# Designing a nanobody against a DUF3806 domain protein

Target, a DUF3806 domain-containing protein from an Acidobacteriota bacterium: MNQLKAIEENAELVINGVGRMCGVQLDYDEKSVEWLDGYIKRNRKDFDEKTVEKMTNILGSFLGECIRRNFGGEWKISENGFGIIFDSKNAVYPFAKTEKHLRNGSEDSIVGLYKMIPVVFNK

Starting nanobody: QVQLQESGGGLVQAGGSLRLSCAASGRTGDAFIMGWFRQAPGKEREFVATVDWPSGSAVYADFVKGRFTLSRDNAKNMVYLQMNSLKPEDTAVYYCGALLIYDSYGQVYLYEYWGQGTQVTVSS

Computed backbone of the complex, before any changes:
């Protein structure tokens, strides 16, 4: 399966599956990134390594699609890994950021990244 | 093929208690989120309470907090809903729902499953 197609499918499953099962309405927007930030905060300390890997895949896909759909950029492989590239100076790495938030906590907050993009990248 | 089987429903007087149980069988994926929804006649199915399986942390609809407690038995793949201080407006069919994670060649897939429901009737 195309990697981009899998990312889009996983992002949709966050909205339609995770949202429904948790009783919240999710969409590709800042409020939903805030909700997922809270989800990570509430649950991360009990996740084992295998769970961190799966959550990185699912939640990183959703975070990246929120960024791409609202601020632009393109999913690309670069020297710094797989991420969303805006231009030669501006890129973000949603999977890496999501993993850091899961492992390190609020100092690596996904909502922090999301809010900085329009300010820092002039979007 | 996954089956979810609810039990513990029934008729109870207002102020009473019931404990619902849900068992998952035939499971080939990992549990992610499991819990309870309900549907009263003429209404849409509504969220009641679910547990994040890896962490054990539960979330509740605003209307049931303080009266219902969700718990799980990880070893038995069971989720429970302890319902106290029941009111007639809690009368509904209660459905067990589960979101499972499957991992194939580094891709993650989610599948949603539902039980057939168990009737809870609270008399005044």
């Amino acid at each position: 399966m195309n990697q981009l197609k899998a990312i889009e499918e996983n992002a949709e499953l966050v909205i339609n599956g995770v949202g429904r099962m948790c009783g919240v309405q999710l969409d590709y927007d800042e409020k939903s990134v805030e909700w997922l930030d809270g989800y990570i905060k509430r649950n991360r300390k009990d996740f084992d390594e295998k769970t961190v890997e799966k959550m990185t895949n699912i939640l990183g896909s959703f975070l990246g699609e929120c960024i791409r759909r609202n601020f632009g950029g393109e999913w690309k492989i670069s020297e710094n890994g797989f991420g969303i590239i805006f231009d030669s100076k501006n890129a973000v790495y949603p999977f890496a950021k999501t993993e850091k938030h899961l492992r390190n906590g609020s100092e690596d907050s996904i909502v922090g990244l999301y809010k900085m993009i329009p300010v820092v990248f002039n979007k | 093929q996954v089956q979810l089987q609810e039990s513990g429903g029934g008729l109870v007087q207002a102020g009473g208690s019931l404990r619902l149980s849900c068992a998952a069988s035939g499971r080939t994926g990992d549990a992610f989120i499991m819990g309870w929804f309900r549907q009263a006649p003429g209404k849409e199915r509504e969220f009641v309470a679910t547990v994040d399986w890896p962490s054990g942390s539960a979330v509740y609809a605003d209307f049931v907090k303080g009266r219902f407690t969700l718990s799980r038995d990880n070893a038995k793949n069971m989720v429970y809903l302890q319902m106290n201080s029941l009111k007639p407006e809690d009368t509904a069919v209660y459905y067990c729902g589960a979101l499972l994670i499957y991992d194939s060649y580094g891709q993650v897939y989610l599948y949603e499953y539902w039980g057939q429901g168990t009737q809870v009737t609270v008399s005044s």

The site is mostly helical. Target Val18, Met21, Cys22, Met55 and Ile58 offer nonpolar surface, alongside polar Glu9, Arg20, Tyr39, Arg42, Asn43 and Lys54.

All structures and binding effects described here are computed predictions, not measurements. Numbering runs sequentially along each chain and follows no antibody scheme. Every change is in the nanobody, and each mutant is compared with the working design, the best so far.

## 1. L99M/Y109W

In CDR3, Leu99 rests on target Gly17, Val18 and Met21, while Tyr109 has no stable contact. Predicted affinity is much lower. Met99 keeps the same partners and Trp109 finds none, though binder Phe37 and Pro54 lose target Arg20 and Thr51, respectively. The cause is unclear.

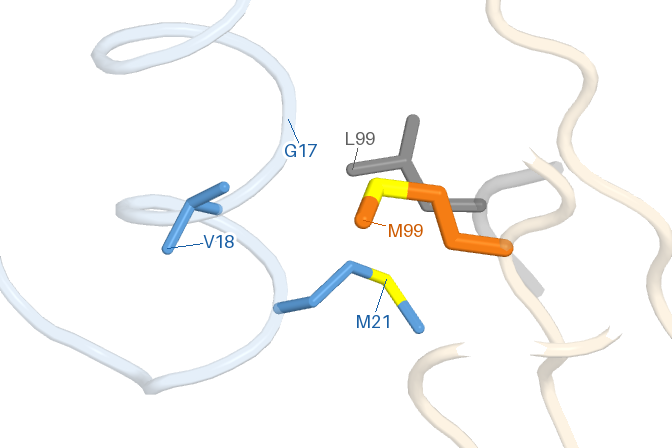
L99M, with the old side chain gray, the new one orange, and target Gly17, Val18 and Met21 blue. Dashes in these pictures mark polar contacts in a single prediction; the text follows the consensus of the predictions, so the two can differ.

## 2. S55T/I101R

Ser55 in CDR2 hydrogen-bonds to target Asn43, and Ile101 in CDR3 lies against target Lys54 and Ile58. This mutant is expected to be a much weaker binder. No reliable pose emerges; arginine may repel Lys54, or threonine's methyl may crowd Asn43.

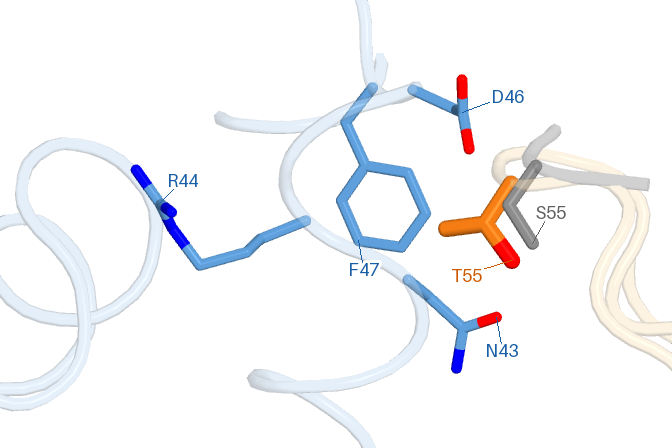
S55T overlaid on the earlier pose, near target Asn43 and Asp46.

## 3. D52L/Q107R

Asp52 in CDR2 hydrogen-bonds to target Tyr39, while Gln107 in CDR3 grazes target Ala6. The pair is predicted to be very harmful. Leu52 still touches Tyr39 but cannot hydrogen-bond to it, a plausible cost, and Arg107 has no steady partner.

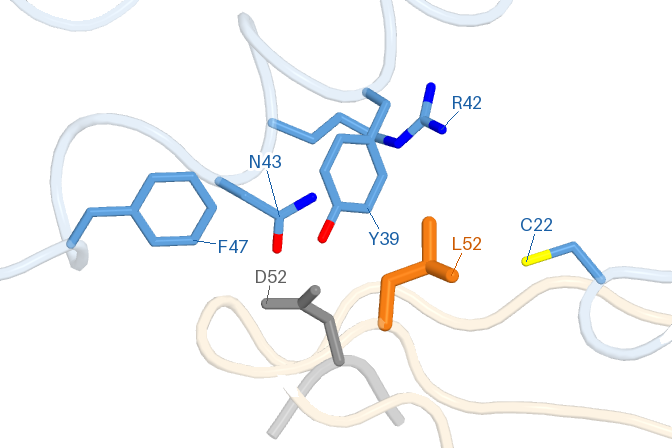
D52L beside target Tyr39, Arg42 and Asn43.

## 4. I101E/D103W

Ile101 contacts target Lys54 and Ile58, and nearby Asp103 only brushes that lysine. Predicted affinity is about the same, and the working design stays. Both new residues meet Lys54, and binder Val108 adds a backbone hydrogen bond with target Asn57, perhaps offsetting position 101's loss of Ile58.

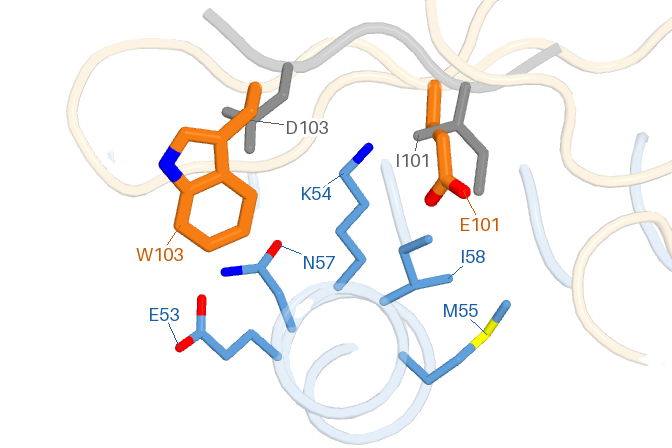
I101E/D103W with target Lys54, Asn57 and Ile58.

## 5. F32L/D52E

Phe32 in CDR1 covers target Val18 and Met55, while Asp52 bonds to target Tyr39 and touches Asn43. The mutant is predicted to bind more tightly and becomes the working design. Glu52 lies against Tyr39, forms a salt bridge with target Arg42 and hydrogen-bonds to Asn43; Leu32 keeps only Met55. Glutamate's extra methylene probably brings the charge within reach of Arg42, although the two changes cannot be separated.

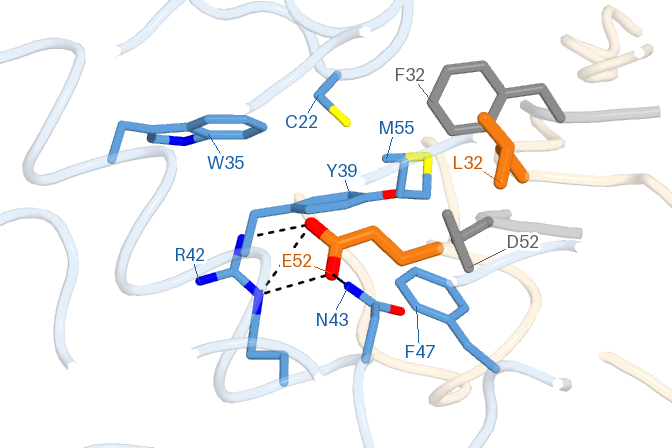
F32L/D52E among target Tyr39, Arg42, Asn43 and Met55.

## 6. L99I/E112Q

Leu99 sits on target Gly17, Val18 and Met21, and Glu112 in CDR3 pairs with target Arg20. Predicted affinity is far lower. Ile99, branching nearer its backbone, loses Val18, while neutral Gln112 loses the salt bridge. Either loss could matter.

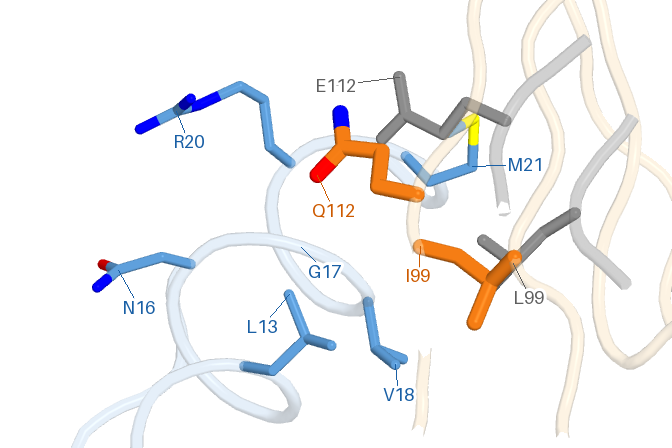
L99I/E112Q facing target Val18, Arg20 and Met21.

## 7. I33P/V59P

Ile33 in CDR1 contacts target Val18, Met21 and Cys22, and Val59 in CDR2 shares that cysteine. A much weaker binder is expected, and its placement is uncertain. Proline restricts the backbone and removes an amide hydrogen, so it may distort the strands supporting these loops.

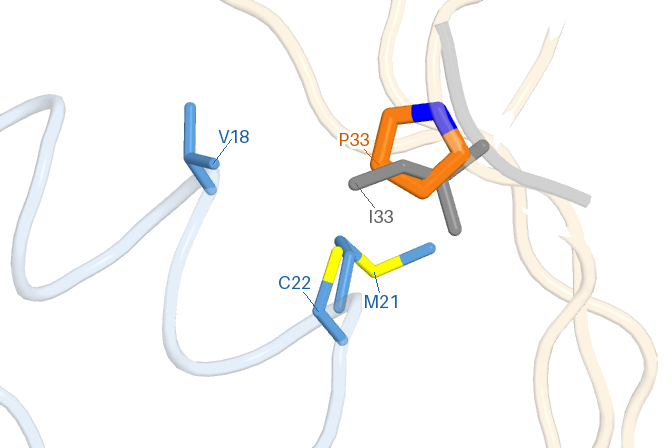
I33P near target Val18, Met21 and Cys22.

## 8. I33V/V108I

Ile33 touches target Val18, Met21 and Cys22, while Val108 in CDR3 meets target Lys54, Asn57 and Ile58. Together the changes are predicted to be helpful, and both enter the working design. Val33 gives up Val18, Ile108 keeps all three partners, and binder Ser55 gains target Arg42. The larger Ile108 may fill its space better, but the contacts do not settle this.

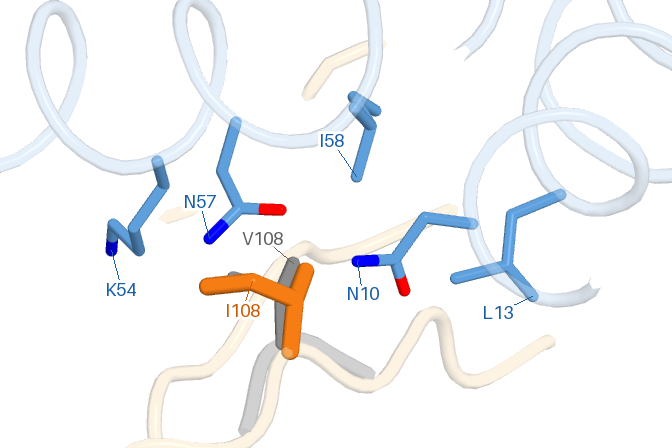
V108I against target Lys54, Asn57 and Ile58.

## 9. P54R/L110G/E112D

Pro54 in CDR2 rests on target Asn43, Asp46 and Phe47. In CDR3, Leu110 contacts target Leu13, and Glu112 pairs with target Arg20. The mutant is predicted to bind more weakly. Arg54 hydrogen-bonds to target Thr51 and Asp112 keeps the salt bridge, but Gly110 scarcely reaches Leu13, and binder Asp30 loses its salt bridge with target Lys54. These losses probably outweigh the new bonding.

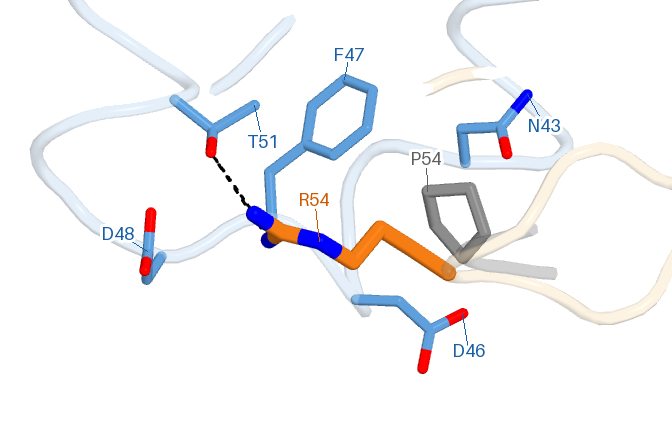
P54R with target Asp46, Phe47 and Thr51.

## 10. I101L/Y109T

Ile101 now engages target Lys54 through packing and a backbone hydrogen bond; Tyr109 has no regular partner. Predicted affinity is lower. Leu101 adds target Met55 but loses the hydrogen bond, possibly because its different branching shifts the loop. Thr109 remains unengaged.

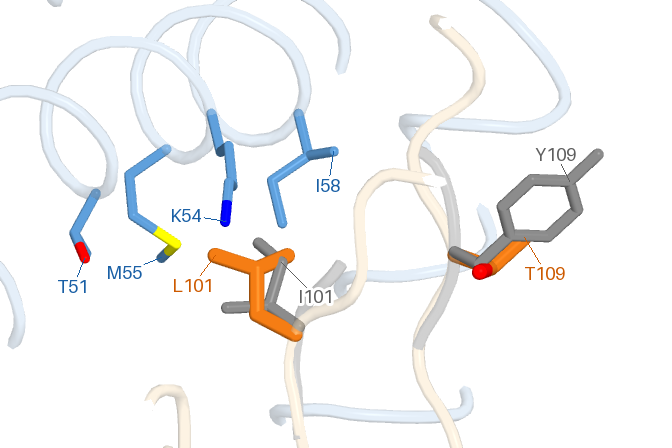
I101L/Y109T with target Lys54, Met55 and Ile58.

## 11. E52T/L99K/Y102F

Glu52 bonds to target Arg42 and Asn43, Leu99 covers target Val18 and Met21, and Tyr102 in CDR3 skims target Lys54. The combination is predicted to be very harmful and gives no dependable pose. Threonine cannot supply the salt bridge, and lysine would probably bury a charge against nonpolar surface.

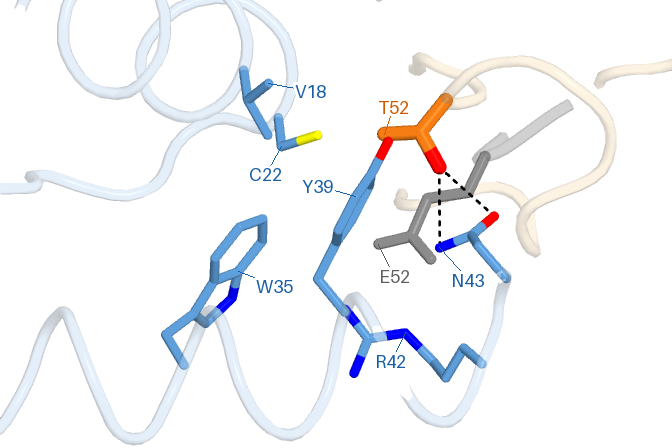
E52T near target Tyr39, Arg42 and Asn43.

## 12. D30S/L32Y/T50D

In CDR1, Asp30 pairs with target Lys54 and Leu32 touches target Met55. Thr50 in CDR2 hydrogen-bonds to the backbone of target Met21. Predicted affinity is much lower, with no trustworthy pose. Possible causes are the lost charge pair, tyrosine's bulk and a poorly solvated Asp50.

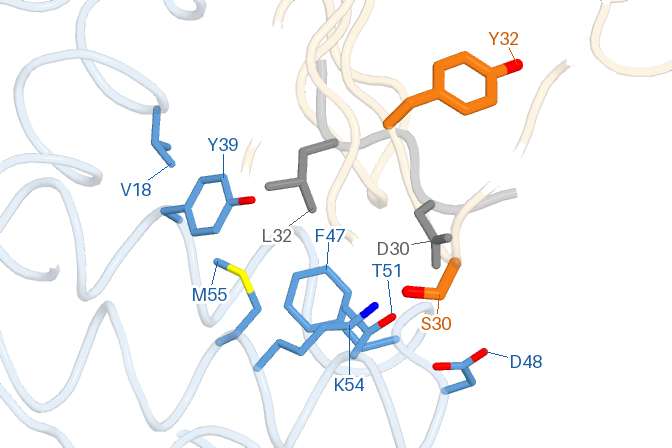
D30S/L32Y overlaid on the earlier pose, near target Tyr39, Lys54 and Met55.

## 13. A98L/L99W/E112Q

In CDR3, Ala98 grazes target Met21, Leu99 lies against it, and Glu112 pairs with target Arg20. This mutant is expected to be a far weaker binder. It cannot be placed reliably, perhaps because two larger side chains crowd Met21 while the salt bridge disappears.

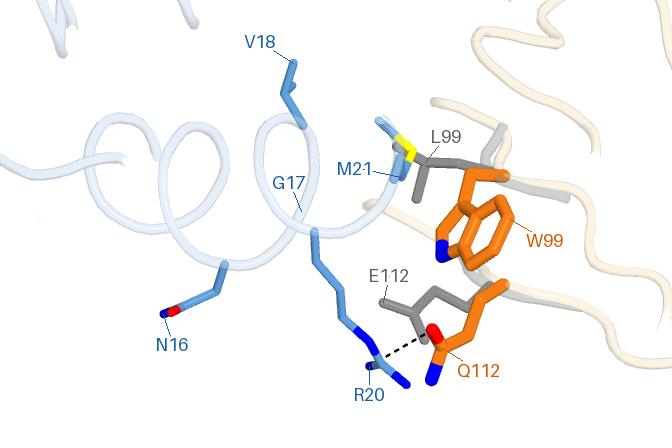
L99W/E112Q beside target Gly17, Arg20 and Met21.

## 14. T50F/S55E

Thr50 hydrogen-bonds to the target's Met21 backbone, and Ser55 to target Asn43. The mutant is predicted to bind much more weakly, and its pose is unresolved. Phenylalanine lacks the bonding hydroxyl, and glutamate may repel target Asp46.

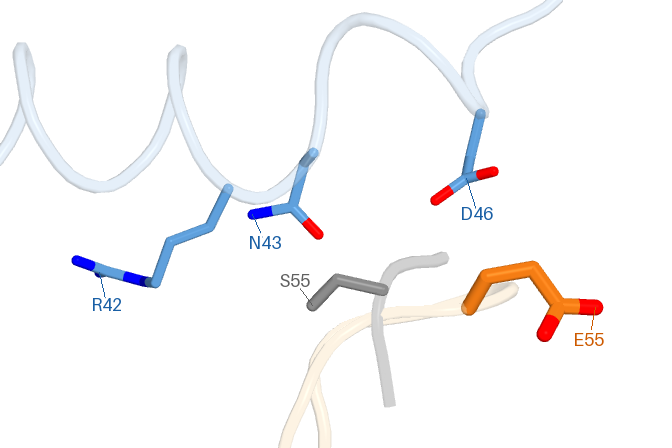
S55E with target Arg42, Asn43 and Asp46.

## 15. P54T/I101W

Pro54 contacts target Asn43, Asp46 and Phe47, while Ile101 bonds to target Lys54. Predicted affinity is far lower. Thr54 leaves Asn43, and Trp101 reaches target Lys50 but loses the backbone hydrogen bond. Binder Asp30 also loses its salt bridge, suggesting a disturbed fit around Lys54.

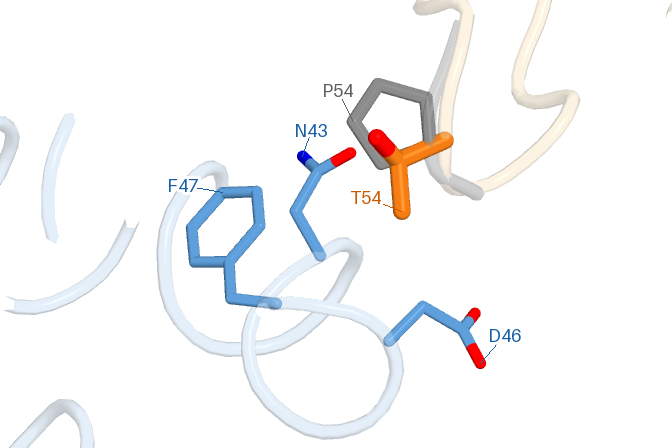
P54T against target Asn43, Asp46 and Phe47.

## 16. L32F/P54I/I101N

Leu32 meets target Met55, Pro54 meets target Asn43, Asp46 and Phe47, and Ile101 meets target Lys54. These changes are predicted to be very harmful together. Phe32 adds target Val18, Trp35 and Tyr39, and Ile54 keeps proline's partners, but Asn101 lacks the backbone hydrogen bond. That loss, or the loss of proline's rigidity, may outweigh the added packing.

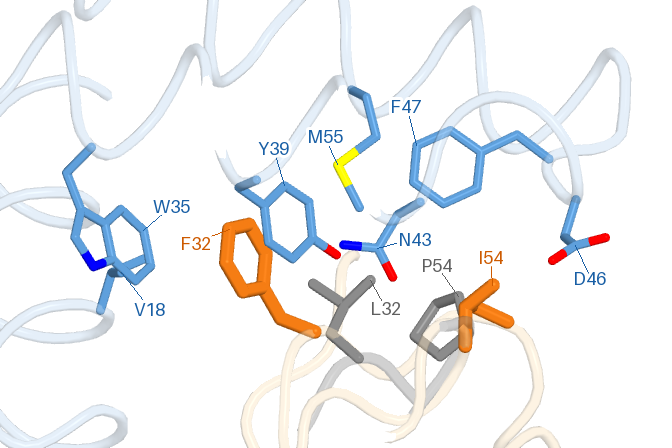
L32F/P54I among target Trp35, Tyr39, Phe47 and Met55.

## 17. V59I/I101V/Y102H

Val59 touches target Cys22, Ile101 bonds to target Lys54, and Tyr102 brushes that lysine. A weaker binder is expected. All three positions keep their neighbors, but Val101 loses the backbone hydrogen bond and binder Asp103 leaves Lys54. New backbone bonds with target Tyr39 and Asn10 apparently do not compensate.

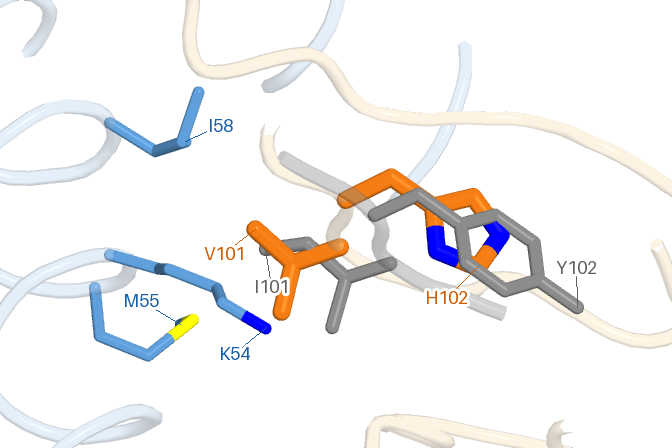
I101V/Y102H near target Lys54, Met55 and Ile58.

## 18. D103E/Q107R/Y109T

Asp103 lies against target Lys54, Gln107 just reaches target Glu9, and Tyr109 has no lasting contact. Predicted affinity is higher, and all three changes are kept. Arg107 forms a salt bridge with Glu9, Glu103 stays on Lys54, and Thr109 remains free. The new charge pair is the likeliest reason, though it is not isolated and did not form with Q107R in mutant 3.

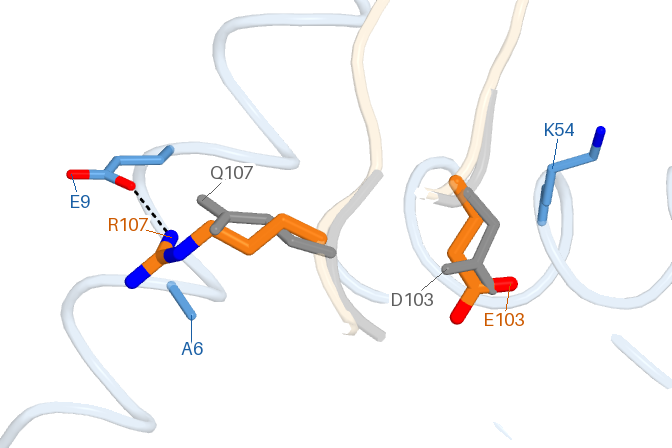
D103E/Q107R with target Ala6, Glu9 and Lys54.

## The final design

The best design carries F32L/I33V/D52E/D103E/Q107R/V108I/Y109T. Its interface is modelled with confidence, and it is predicted to bind much more tightly than the starting nanobody.

Final sequence: QVQLQESGGGLVQAGGSLRLSCAASGRTGDALVMGWFRQAPGKEREFVATVEWPSGSAVYADFVKGRFTLSRDNAKNMVYLQMNSLKPEDTAVYYCGALLIYESYGRITLYEYWGQGTQVTVSS

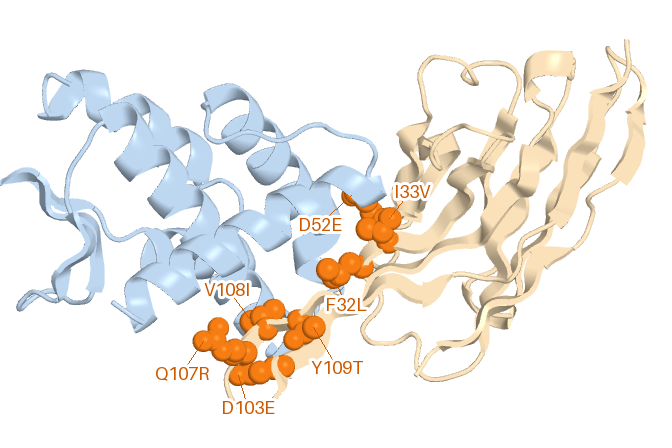
The final complex, with the target pale blue, the nanobody pale orange and changed side chains as orange spheres.

## What the target wants from a binder

The predictions favor a nonpolar center around target Met21 and Cys22, supplied by binder Val33, Val59 and Leu99 with framework Phe37, Phe47 and Trp114. Binder Leu32, Ile108 and Leu110 extend the packing. Small hydroxyl residues, binder Thr50 and Ser55, suit the target's Met21 backbone and Asn43, and proline appears to suit position 54.

Around this center, the predictions favor complementary charges with enough reach: binder Asp30, Glu52, Glu112 and Arg107 pair with target Lys54, Arg42, Arg20 and Glu9, respectively. Isoleucine at 101 supports a backbone hydrogen bond with target Lys54, although glutamate there is predicted to be harmless alongside D103W in the starting design.

They disfavor mutants that replace Leu99, remove the acids at 30, 52 or 112, put bulk or charge at 50 or 55, or introduce proline at 33 and 59. Because every mutant combines changes, these preferences for single positions remain inferences.